# Mutating an antibody Fv against a HicB-like antitoxin

The target is a HicB-like antitoxin domain from Bacillota: MKTLSDYMKMNYRMEIVEDAEEGGFVVSFPELSGCLTCGDTKEKAIVNAIDAKRAWFEAALEAGMEINIPGAPSKDI

The starting antibody Fv: VH: QVQLVQSGAEVKKPGASVKVSCKASGYSFTSDFISWVRQAPGQGLEWMGWIRLDYDDISYNQKLQGRVTMTTDTSTSTAYMELRSLRSDDTAVYYCARHDYLLIFAFLYWGQGTLVTVSS VL: DIVMTQSPDSLAVSLGERATINCKSSQSLYHRLMGIIRLTWYQQKPGQPPKLLIYWASTRASGVPDRFSGSGSGTDFTLTISSLQAEDVAVYYCQSQRFRGYTFGQGTKLEIK

A model of the two together, with the target as the first chain:
């Protein structure tokens, strides 16, 4: 049984996309559905994303959700 | 459980400065956003800016023309908002509010408010 | 800057009747990359801080009664109270949630007719 600390050590893929409309950057973890945030620089967006990931795991563990293991292939592509 | 406790009411003269504190407790996150929002008597809400508790990520409302400074003290989980060159129209209740990361920028938790009165 | 405009400025509605409050933004609040609508509704009763009601345009916050609902997209949004109760007397605010550009609407005062 994995804990919050265990999941936070795993290497989930992070995608960073520049937001041309609003400026700044959107950061997501594609393997963690709905886990995304933003920031006005890449560095700030990454820091925000780590906190969003922690909150996502806390919610998922409290709800008893299955959590993908990093490196699992996407079902859609 | 999340709590935001603000410093007490202040009375100031025009030209002075005021510094309002907001102490956060009841959560284990190391990095959260605190926004400051003010409300003049009988008026609506005005967003002033936000800061992370580690204060390396700050955004200010441009309308305040650089009169506001937000800082934090991470050892006490306290955010501060200082408003300089006070004018009578700065009389307001000043709130701090915390962002929920999963709700992205929704203000779920609010402080009790701090009345700042600027009288000539 | 985004301008948020509410209508009406005030309204009176009989107990048990529907109340409708409108909010219009000067720019779209849809965030294509995040897939969300960055529009939030707050309720503020006298002497209290605002309380979160609706986020992402239509999602009720925890503990908010089912009679509150939000709708709309792009620039035009609506808060609806399906059956007004006495405790719903308050000022209601919409807010844009854009990063580094937060703006509240001017507020709508809701009273019992």
């Amino acid at each position: 049984m994995k804990t919050l600390s265990d999941y936070m050590k795993m290497n989930y893929r992070m995608e960073i996309v520049e937001d041309a409309e609003e400026g700044g950057f959107v950061v997501s973890f594609p393997e963690l559905s709905g886990c995304l945030t933003c920031g006005d620089t890449k560095e700030k967006a990454i820091v925000n994303a780590i906190d969003a990931k922690r909150a996502w795991f806390e919610a998922a563990l409290e709800a008893g959700m299955e959590i993908n293991i990093p490196g699992a292939p996407s079902k859609d592509i | 459980q999340v709590q935001l406790v603000q410093s007490g009411a202040e009375v100031k003269k025009p030209g002075a400065s005021v510094k309002v504190s907001c102490k956060a407790s009841g959560y284990s996150f190391t990095s959260d956003f605190i926004s400051w929002v003010r409300q003049a008597p009988g008026q609506g809400l005005e967003w002033m800016g936000w800061i992370r508790l580690d204060y390396d990520d700050i955004s200010y409302n441009q309308k305040l023309q650089g009169r506001v400074t937000m800082t934090t003290d991470t050892s006490t989980s306290t955010a501060y908002m200082e408003l300089r060159s006070l004018r009578s129209d700065d009389t307001a209740v000043y709130y701090c509010a915390r962002h929920d990361y999963l709700l992205i920028f929704a203000f779920l938790y609010w402080g009790q408010g701090t009345l700042v009165t600027v009288s000539s | 800057d985004i301008v948020m405009t509410q209508s009406p400025d005030s309204l009176a509605v009989s107990l048990g009747e529907r109340a409708t409050i409108n909010c219009k933004s000067s720019q779209s609040l849809y965030h294509r990359l995040m897939g969300i609508i960055r529009l939030t509704w707050y309720q503020q009763k006298p002497g209290q801080p605002p309380k979160l009601l609706i986020y992402w345009a239509s999602t009720r916050a925890s503990g908010v009664p089912d009679r509150f609902s939000g709708s709309g997209s792009g620039t035009d949004f609506t808060l609806t109270i399906s059956s007004l109760q006495a405790e719903d007397v308050a000022v209601y605010y919409c807010q844009s949630q854009r990063f580094r550009g937060y703006t509240f609407g001017q507020g709508t005062k809701l009273e019992i007719k």

The site combines a helical face, running from Glu43 to Ala59, with strands carrying Val17, Val26, Leu36 and Cys38. Acidic residues, including Asp19, Glu22 and Asp40, lie in and around the neighbouring loops. At the start, VH mainly covers the helix, while VL meets the strands and loops.

Antibody residues are labelled VH or VL and numbered sequentially along each chain; unlabelled residues belong to the target. Each round is compared with the reference, the best design up to that point. All structures and outcomes here are model predictions, untested by experiment.

## Round 1: VL Met34Tyr

With VL Met34Tyr in place, the target is predicted to be engaged about as well as by the starting design, which remains the reference. The methionine, in CDR-L1, rests on Val26 and Leu36, whereas tyrosine keeps only Val26. The pose shifts: VH Leu103 picks up Leu36, while VH packing on Cys38, Val47 and Asn48 is lost.

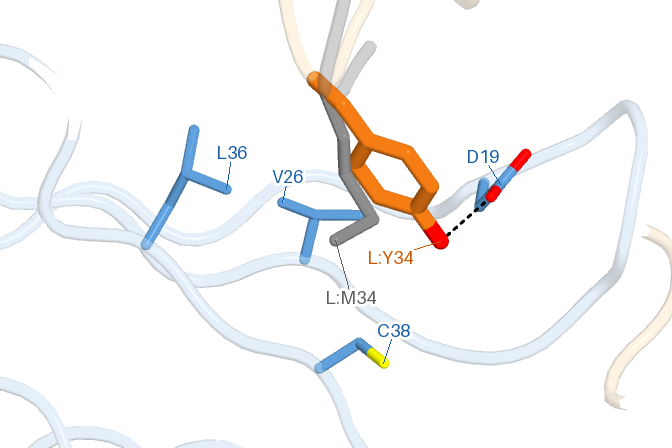
VL Met34Tyr near Asp19, Val26, Leu36 and Cys38, with the old side chain gray, the new one orange and target residues blue. Throughout, dashed lines are the polar contacts of just the one model drawn; the text follows the consensus of the predictions, so the two can differ.

## Round 2: VH Phe29Ser

The VH Phe29Ser mutant shows enhanced predicted binding and becomes the reference. Neither residue makes steady contact with the target from this CDR-H1 position. Elsewhere, VH Tyr55 gains a hydrogen bond to Glu43 and VH Arg52 stops packing on Val47. The benefit may be indirect, with the loops settling differently once the bulky ring is gone.

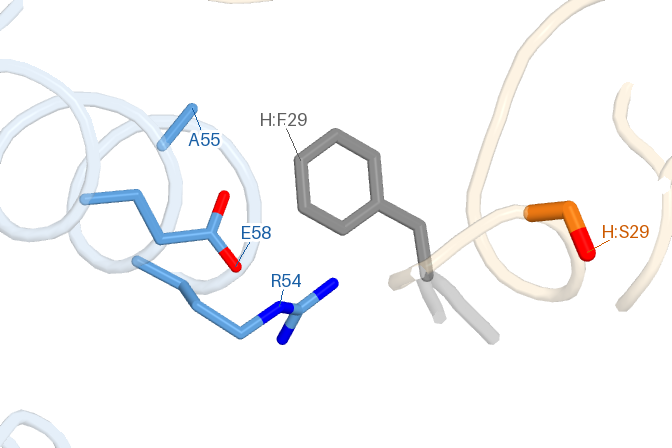
VH Phe29Ser, shown with Arg54, Ala55 and Glu58.

## Round 3: VL Met34Phe

With VL Met34Phe, predicted binding holds steady, and the reference keeps its methionine. Both side chains cover Val26, Leu36, Thr37 and Cys38, as suits greasy residues on a largely nonpolar patch. The ring reaches nothing new, and the hydrogen bonds from VH Tyr55 to Glu43 and VH Tyr101 to Asp51 disappear.

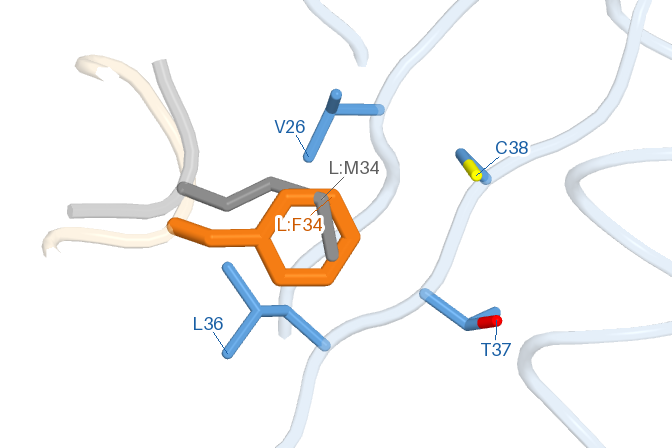
VL Met34Phe beside Val26, Leu36, Thr37 and Cys38.

## Round 4: VH Arg52Lys

With VH Arg52Lys in place, the model has the target engaged better than by the reference, so the mutation is carried forward. In CDR-H2, lysine does what arginine did, hydrogen bonding to Asn48 and forming a salt bridge with Asp51. Its smaller charged tip may fit more easily against the helix, but the contacts alone do not explain the gain.

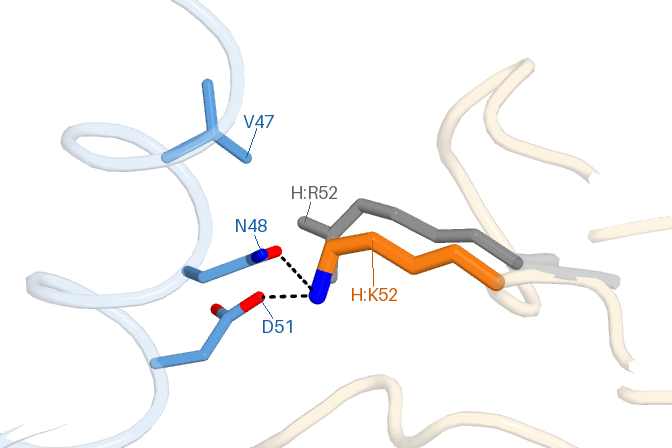
VH Arg52Lys facing Val47, Asn48 and Asp51.

## Round 5: VH Asp57Thr

Predicted binding is greatly diminished in the VH Asp57Thr mutant, which is dropped. The CDR-H2 aspartate packs on Lys44 and forms a salt bridge with it, despite lying near the like-charged Asp40. Neutral threonine cannot supply that charge pairing. The mutant has no reliable modelled pose, so its contacts cannot be read.

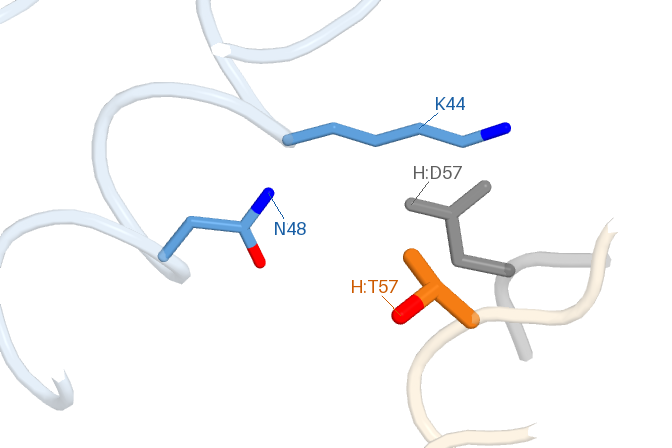
VH Asp57Thr, shown with Lys44 and Asn48.

## Round 6: VH Leu102Tyr

With VH Leu102Tyr, predicted binding weakens, and leucine stays. From CDR-H3, leucine packs on Ala55 and Trp56, a hydrophobic spot on the helix. Tyrosine lies against Thr37 and Asn48 instead, while VH Ser29 comes to touch Glu58. The longer, more polar side chain seems a poor match for the spot it leaves.

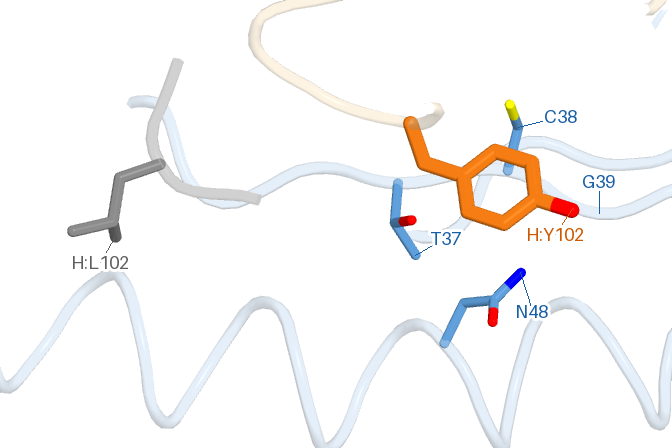
VH Leu102Tyr with Thr37, Cys38, Gly39 and Asn48, the old binder laid onto the new pose.

## Round 7: VH Ser28Thr

With VH Ser28Thr in place, predicted engagement is worse than for the reference, which is kept. The CDR-H1 serine hydrogen bonds to Glu58, but threonine makes no lasting target contact, and VH Tyr55 also comes off Val47. Threonine still has a hydroxyl, so its extra methyl may be making the bonding geometry harder to reach.

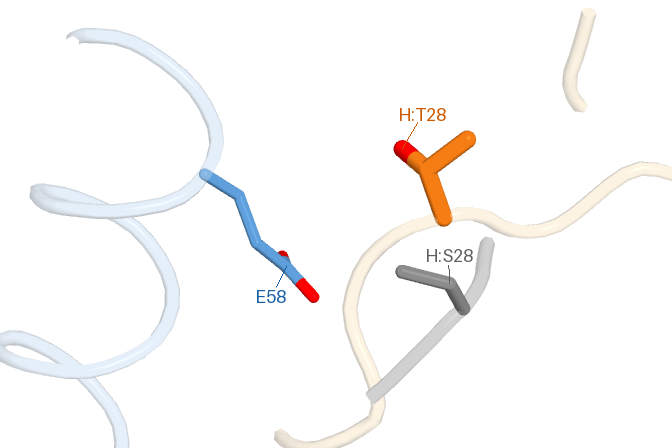
VH Ser28Thr, shown with Glu58.

## Round 8: VH Tyr55Ile

The VH Tyr55Ile mutant has diminished predicted binding and is set aside. This CDR-H2 tyrosine both packs on Val47 and hydrogen bonds to Glu43. Isoleucine manages the packing but has no polar group for the glutamate, a likely source of the loss. Nearby, the hydrogen bond from VH Lys52 to Asn48 gives way to simple packing.

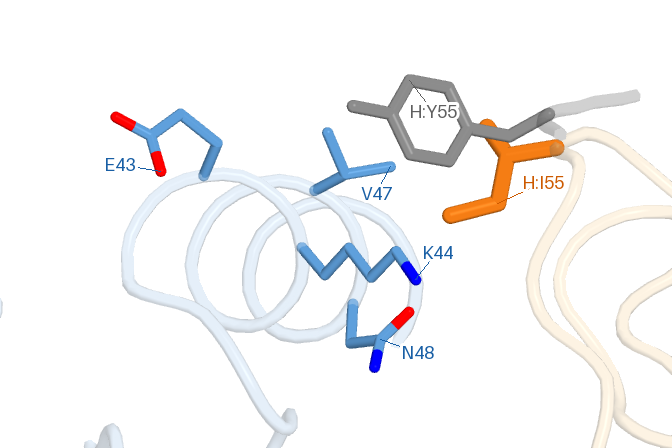
VH Tyr55Ile alongside Glu43, Lys44, Val47 and Asn48.

## Round 9: VH Asp57Asn

With VH Asp57Asn, modelled binding weakens, so the aspartate is retained. Asparagine has nearly the same shape and still packs on Lys44, but the salt bridge is gone. Easing the like-charge encounters at Asp40, and between VH Asp54 and Asp51, does not make up for it. That points to the negative charge as the useful feature here.

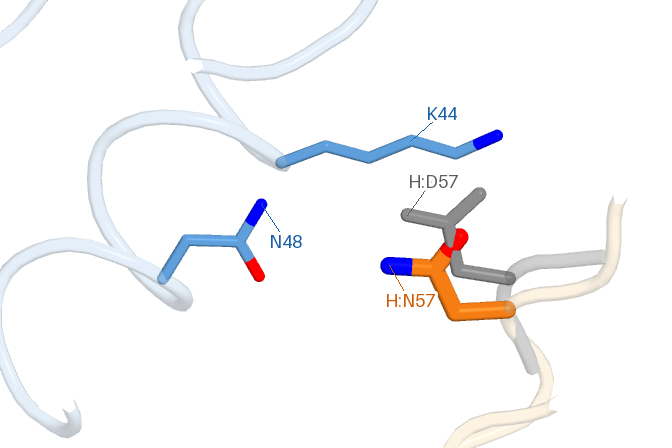
VH Asp57Asn next to Lys44 and Asn48.

## Round 10: VL Phe99Tyr

With VL Phe99Tyr in place, the target is predicted to be engaged about as well as before, and the reference stands. The CDR-L3 phenylalanine only grazes Glu22. Tyrosine lies across Cys38, Gly39 and Asp40 and hydrogen bonds to Asn48. However, VH Tyr55 loses its packing on Val47 and VL Arg100 its packing on Asp40, so gains and losses may cancel.

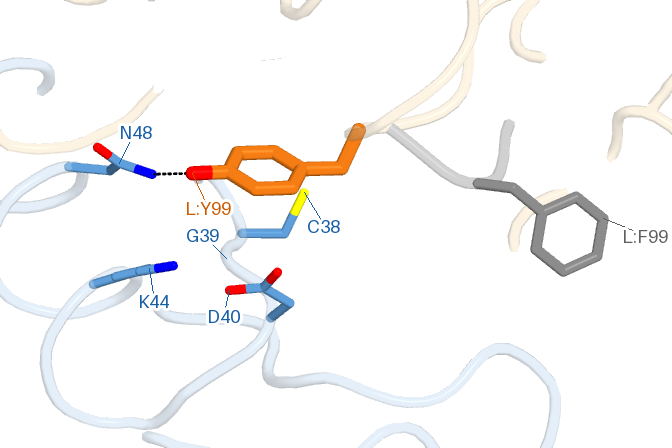
VL Phe99Tyr with Cys38, Gly39, Asp40, Lys44 and Asn48, the old binder laid onto the new pose.

## Round 11: VH Ser29Asp

Predicted binding is preserved in the VH Ser29Asp mutant, and serine remains in the reference. The serine has no stable target contact here, while aspartate brings a negative charge close to Glu58. That should be unfavorable, but VH Asp54 is no longer close to Asp51, perhaps trading one repulsion for another. Either small polar residue seems acceptable.

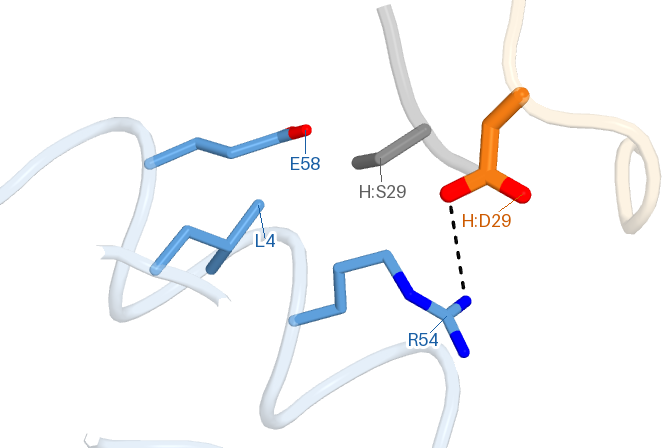
VH Ser29Asp, shown with Leu4, Arg54 and Glu58.

## Round 12: VH Asp57Tyr

With VH Asp57Tyr, predicted binding weakens, and the mutation is discarded. Tyrosine hydrogen bonds to the side chain and backbone of Asp40 and packs on Asp40, Lys44 and Asn48. Yet it gives up the Lys44 salt bridge, and VH Lys52 loses its hydrogen bond to Asn48. As with threonine and asparagine, the missing charge is the likeliest cause, even with richer contacts on offer.

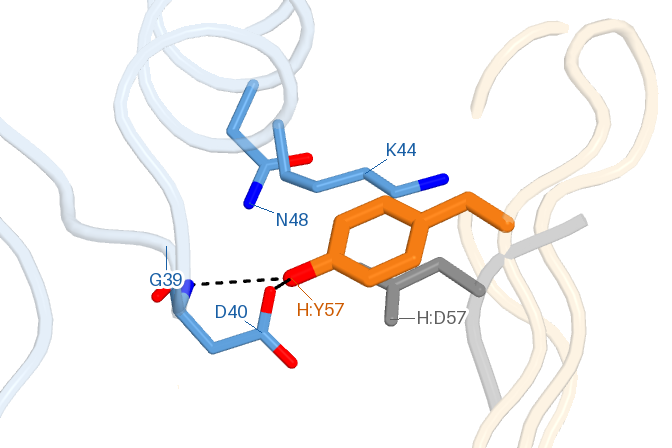
VH Asp57Tyr among Gly39, Asp40, Lys44 and Asn48.

## Round 13: VH Leu102Val

With VH Leu102Val in place, the target is engaged less well in the model, and the reference is unchanged. Valine is hydrophobic but shorter, and it fails to hold Ala55 and Trp56. The VH Lys52 hydrogen bond to Asn48 and VH Tyr55 packing on Val47 also go. Together with the tyrosine result, this suggests the spot needs leucine's size and shape.

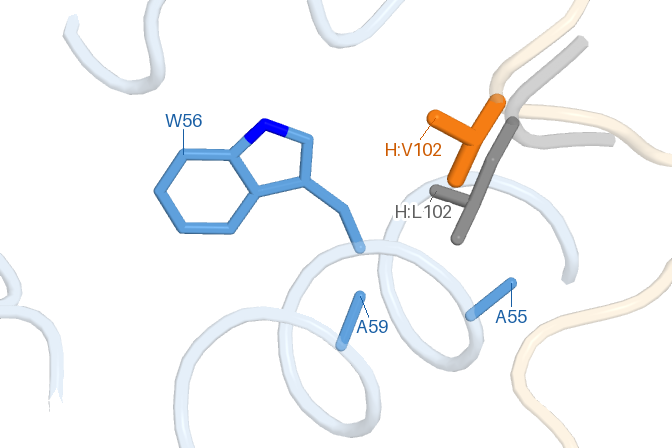
VH Leu102Val opposite Ala55, Trp56 and Ala59.

## Round 14: VL Arg100Phe

The VL Arg100Phe mutant preserves predicted binding without replacing the reference. Arginine, in CDR-L3, packs on Asp40 and forms a salt bridge with it, but also sits near the positive Lys44. Phenylalanine sheds both the attraction and the repulsion and packs on Cys38 and Gly39. A salt bridge in such mixed surroundings can apparently be exchanged for nonpolar contact.

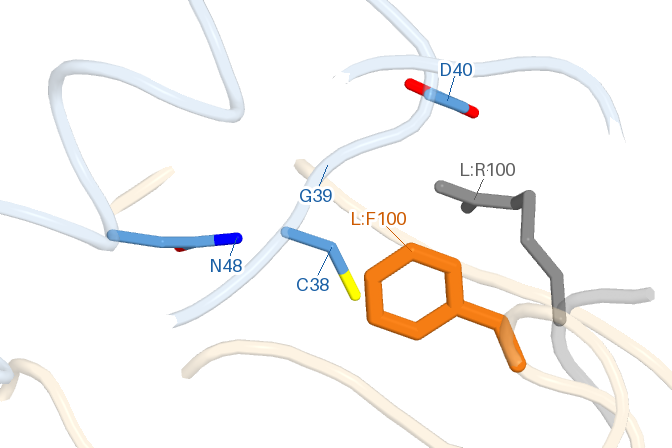
VL Arg100Phe near Cys38, Gly39, Asp40 and Asn48.

## Round 15: VH Ser31Lys

With VH Ser31Lys, predicted binding weakens sharply, and serine is kept. The CDR-H1 serine only brushes Asp51. Lysine packs against that aspartate but forms no salt bridge. Asp51 already pairs with VH Lys52, and Arg54 is close by, so another long, positive side chain may be hard to accommodate. The contacts do not account for so large a drop.

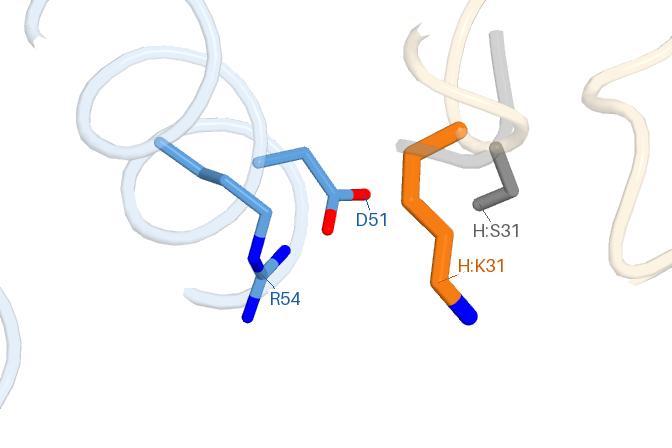
VH Ser31Lys beside Asp51 and Arg54.

## Round 16: VL Phe99Ile

With VL Phe99Ile in place, the target is predicted to be engaged better, making this the new reference. Where phenylalanine hardly reached Glu22, isoleucine makes a backbone hydrogen bond to it and packs on Glu22, Gly23, Cys38, Gly39 and Asp40. VH Tyr55 adds packing on Glu43, VH Tyr101 adds Asn48, and VH Asp54 is no longer near Asp51. The compact, branched side chain probably nestles against these glycine-containing stretches better than either aromatic ring.

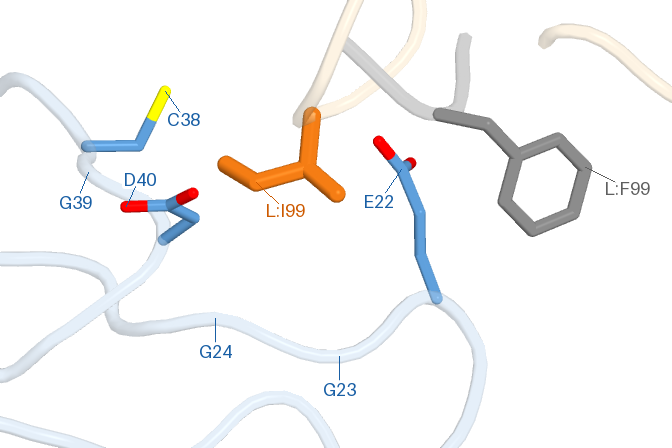
VL Phe99Ile among Glu22, Gly23, Gly24, Cys38, Gly39 and Asp40.

## Round 17: VL Met34Phe

On this reference, the VL Met34Phe mutant shows greatly diminished predicted binding and is not kept. The ring covers Val26, Leu36 and Cys38, as methionine does, and adds Thr37. Across the interface, though, VH Tyr55 loses its hold on Glu43 and VH Tyr101 comes off Asn48.

The same mutation was neutral in round 3, before VH Lys52 and VL Ile99 arrived. The present pose may leave less room for a rigid ring than for flexible methionine.

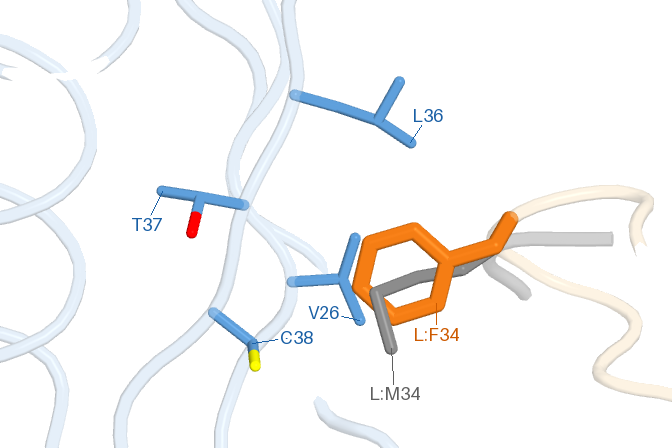
VL Met34Phe against Val26, Leu36, Thr37 and Cys38.

## Round 18: VL Ala61Tyr

With VL Ala61Tyr, predicted binding weakens, so alanine stays. Neither side chain at this CDR-L2 position makes steady target contact. VL Met34 gains Thr37, but VH Tyr55 loses its contacts with Glu43 and VH Tyr101 its hydrogen bond to Asp51. The effect appears indirect, and the contacts do not reveal how it travels.

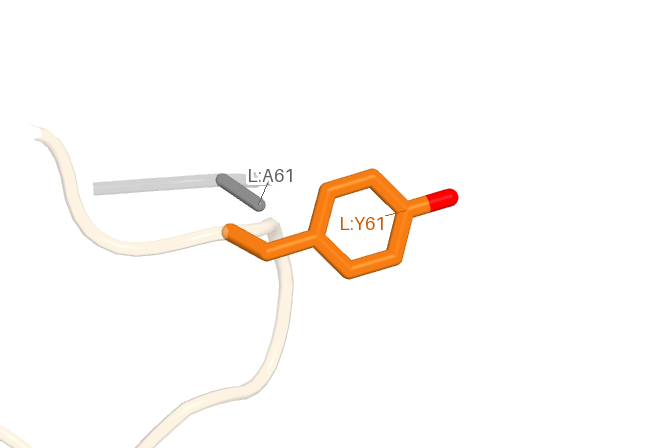
VL Ala61Tyr, with no target residue close enough to be drawn.

## The final design

The best design combines VH Phe29Ser/Arg52Lys with VL Phe99Ile. Its predicted binding is far better than that of the start, and its interface is modelled with confidence.

The final sequence: VH: QVQLVQSGAEVKKPGASVKVSCKASGYSSTSDFISWVRQAPGQGLEWMGWIKLDYDDISYNQKLQGRVTMTTDTSTSTAYMELRSLRSDDTAVYYCARHDYLLIFAFLYWGQGTLVTVSS VL: DIVMTQSPDSLAVSLGERATINCKSSQSLYHRLMGIIRLTWYQQKPGQPPKLLIYWASTRASGVPDRFSGSGSGTDFTLTISSLQAEDVAVYYCQSQRIRGYTFGQGTKLEIK

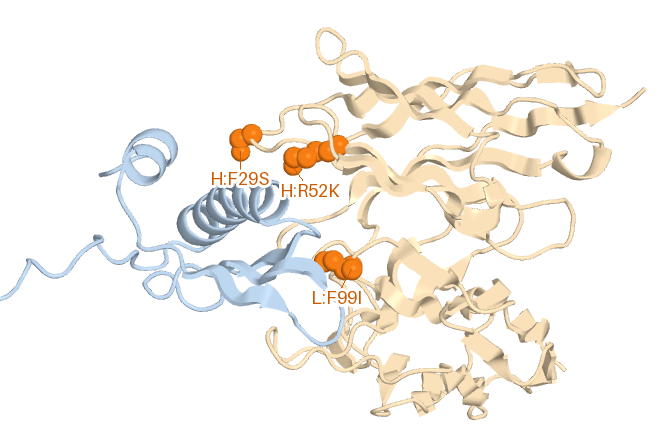
The whole final complex, with the target pale blue, the binder pale orange and side chains that differ from the start as orange spheres.

## What this target wants

Along the helix, the predictions favor closely matched partners: aspartate at VH 57 for Lys44, lysine at VH 52 for Asp51, tyrosine at VH 55 for Glu43 and Val47, and leucine at VH 102 for Ala55 and Trp56. They also favor serine at VH 28 and VH 31, and a small polar residue at VH 29, where serine ends up contacting Arg54 and Glu58. VH Phe33, Tyr101 and Phe105 pack around Asn48, though they were never varied.

On the strands and loops, the preferred residues are flexible methionine at VL 34, over Val26, Leu36 and Cys38, and isoleucine at VL 99, between Glu22 and Gly39. VL His31, Arg32, Arg38 and Arg98, also unvaried, meet the acidic Asp19, Glu21 and Glu22. VL 100 accepted either arginine or phenylalanine when tried.

The predictions argue against neutralizing VH 57, resizing VH 102, removing the hydrogen-bonding group at VH 55, or placing lysine at VH 31 or tyrosine at VL 61. Phenylalanine at VL 34 is best avoided in the final design. Overall, they favor side chains that fit their own patch while leaving the contacts of the other loops intact.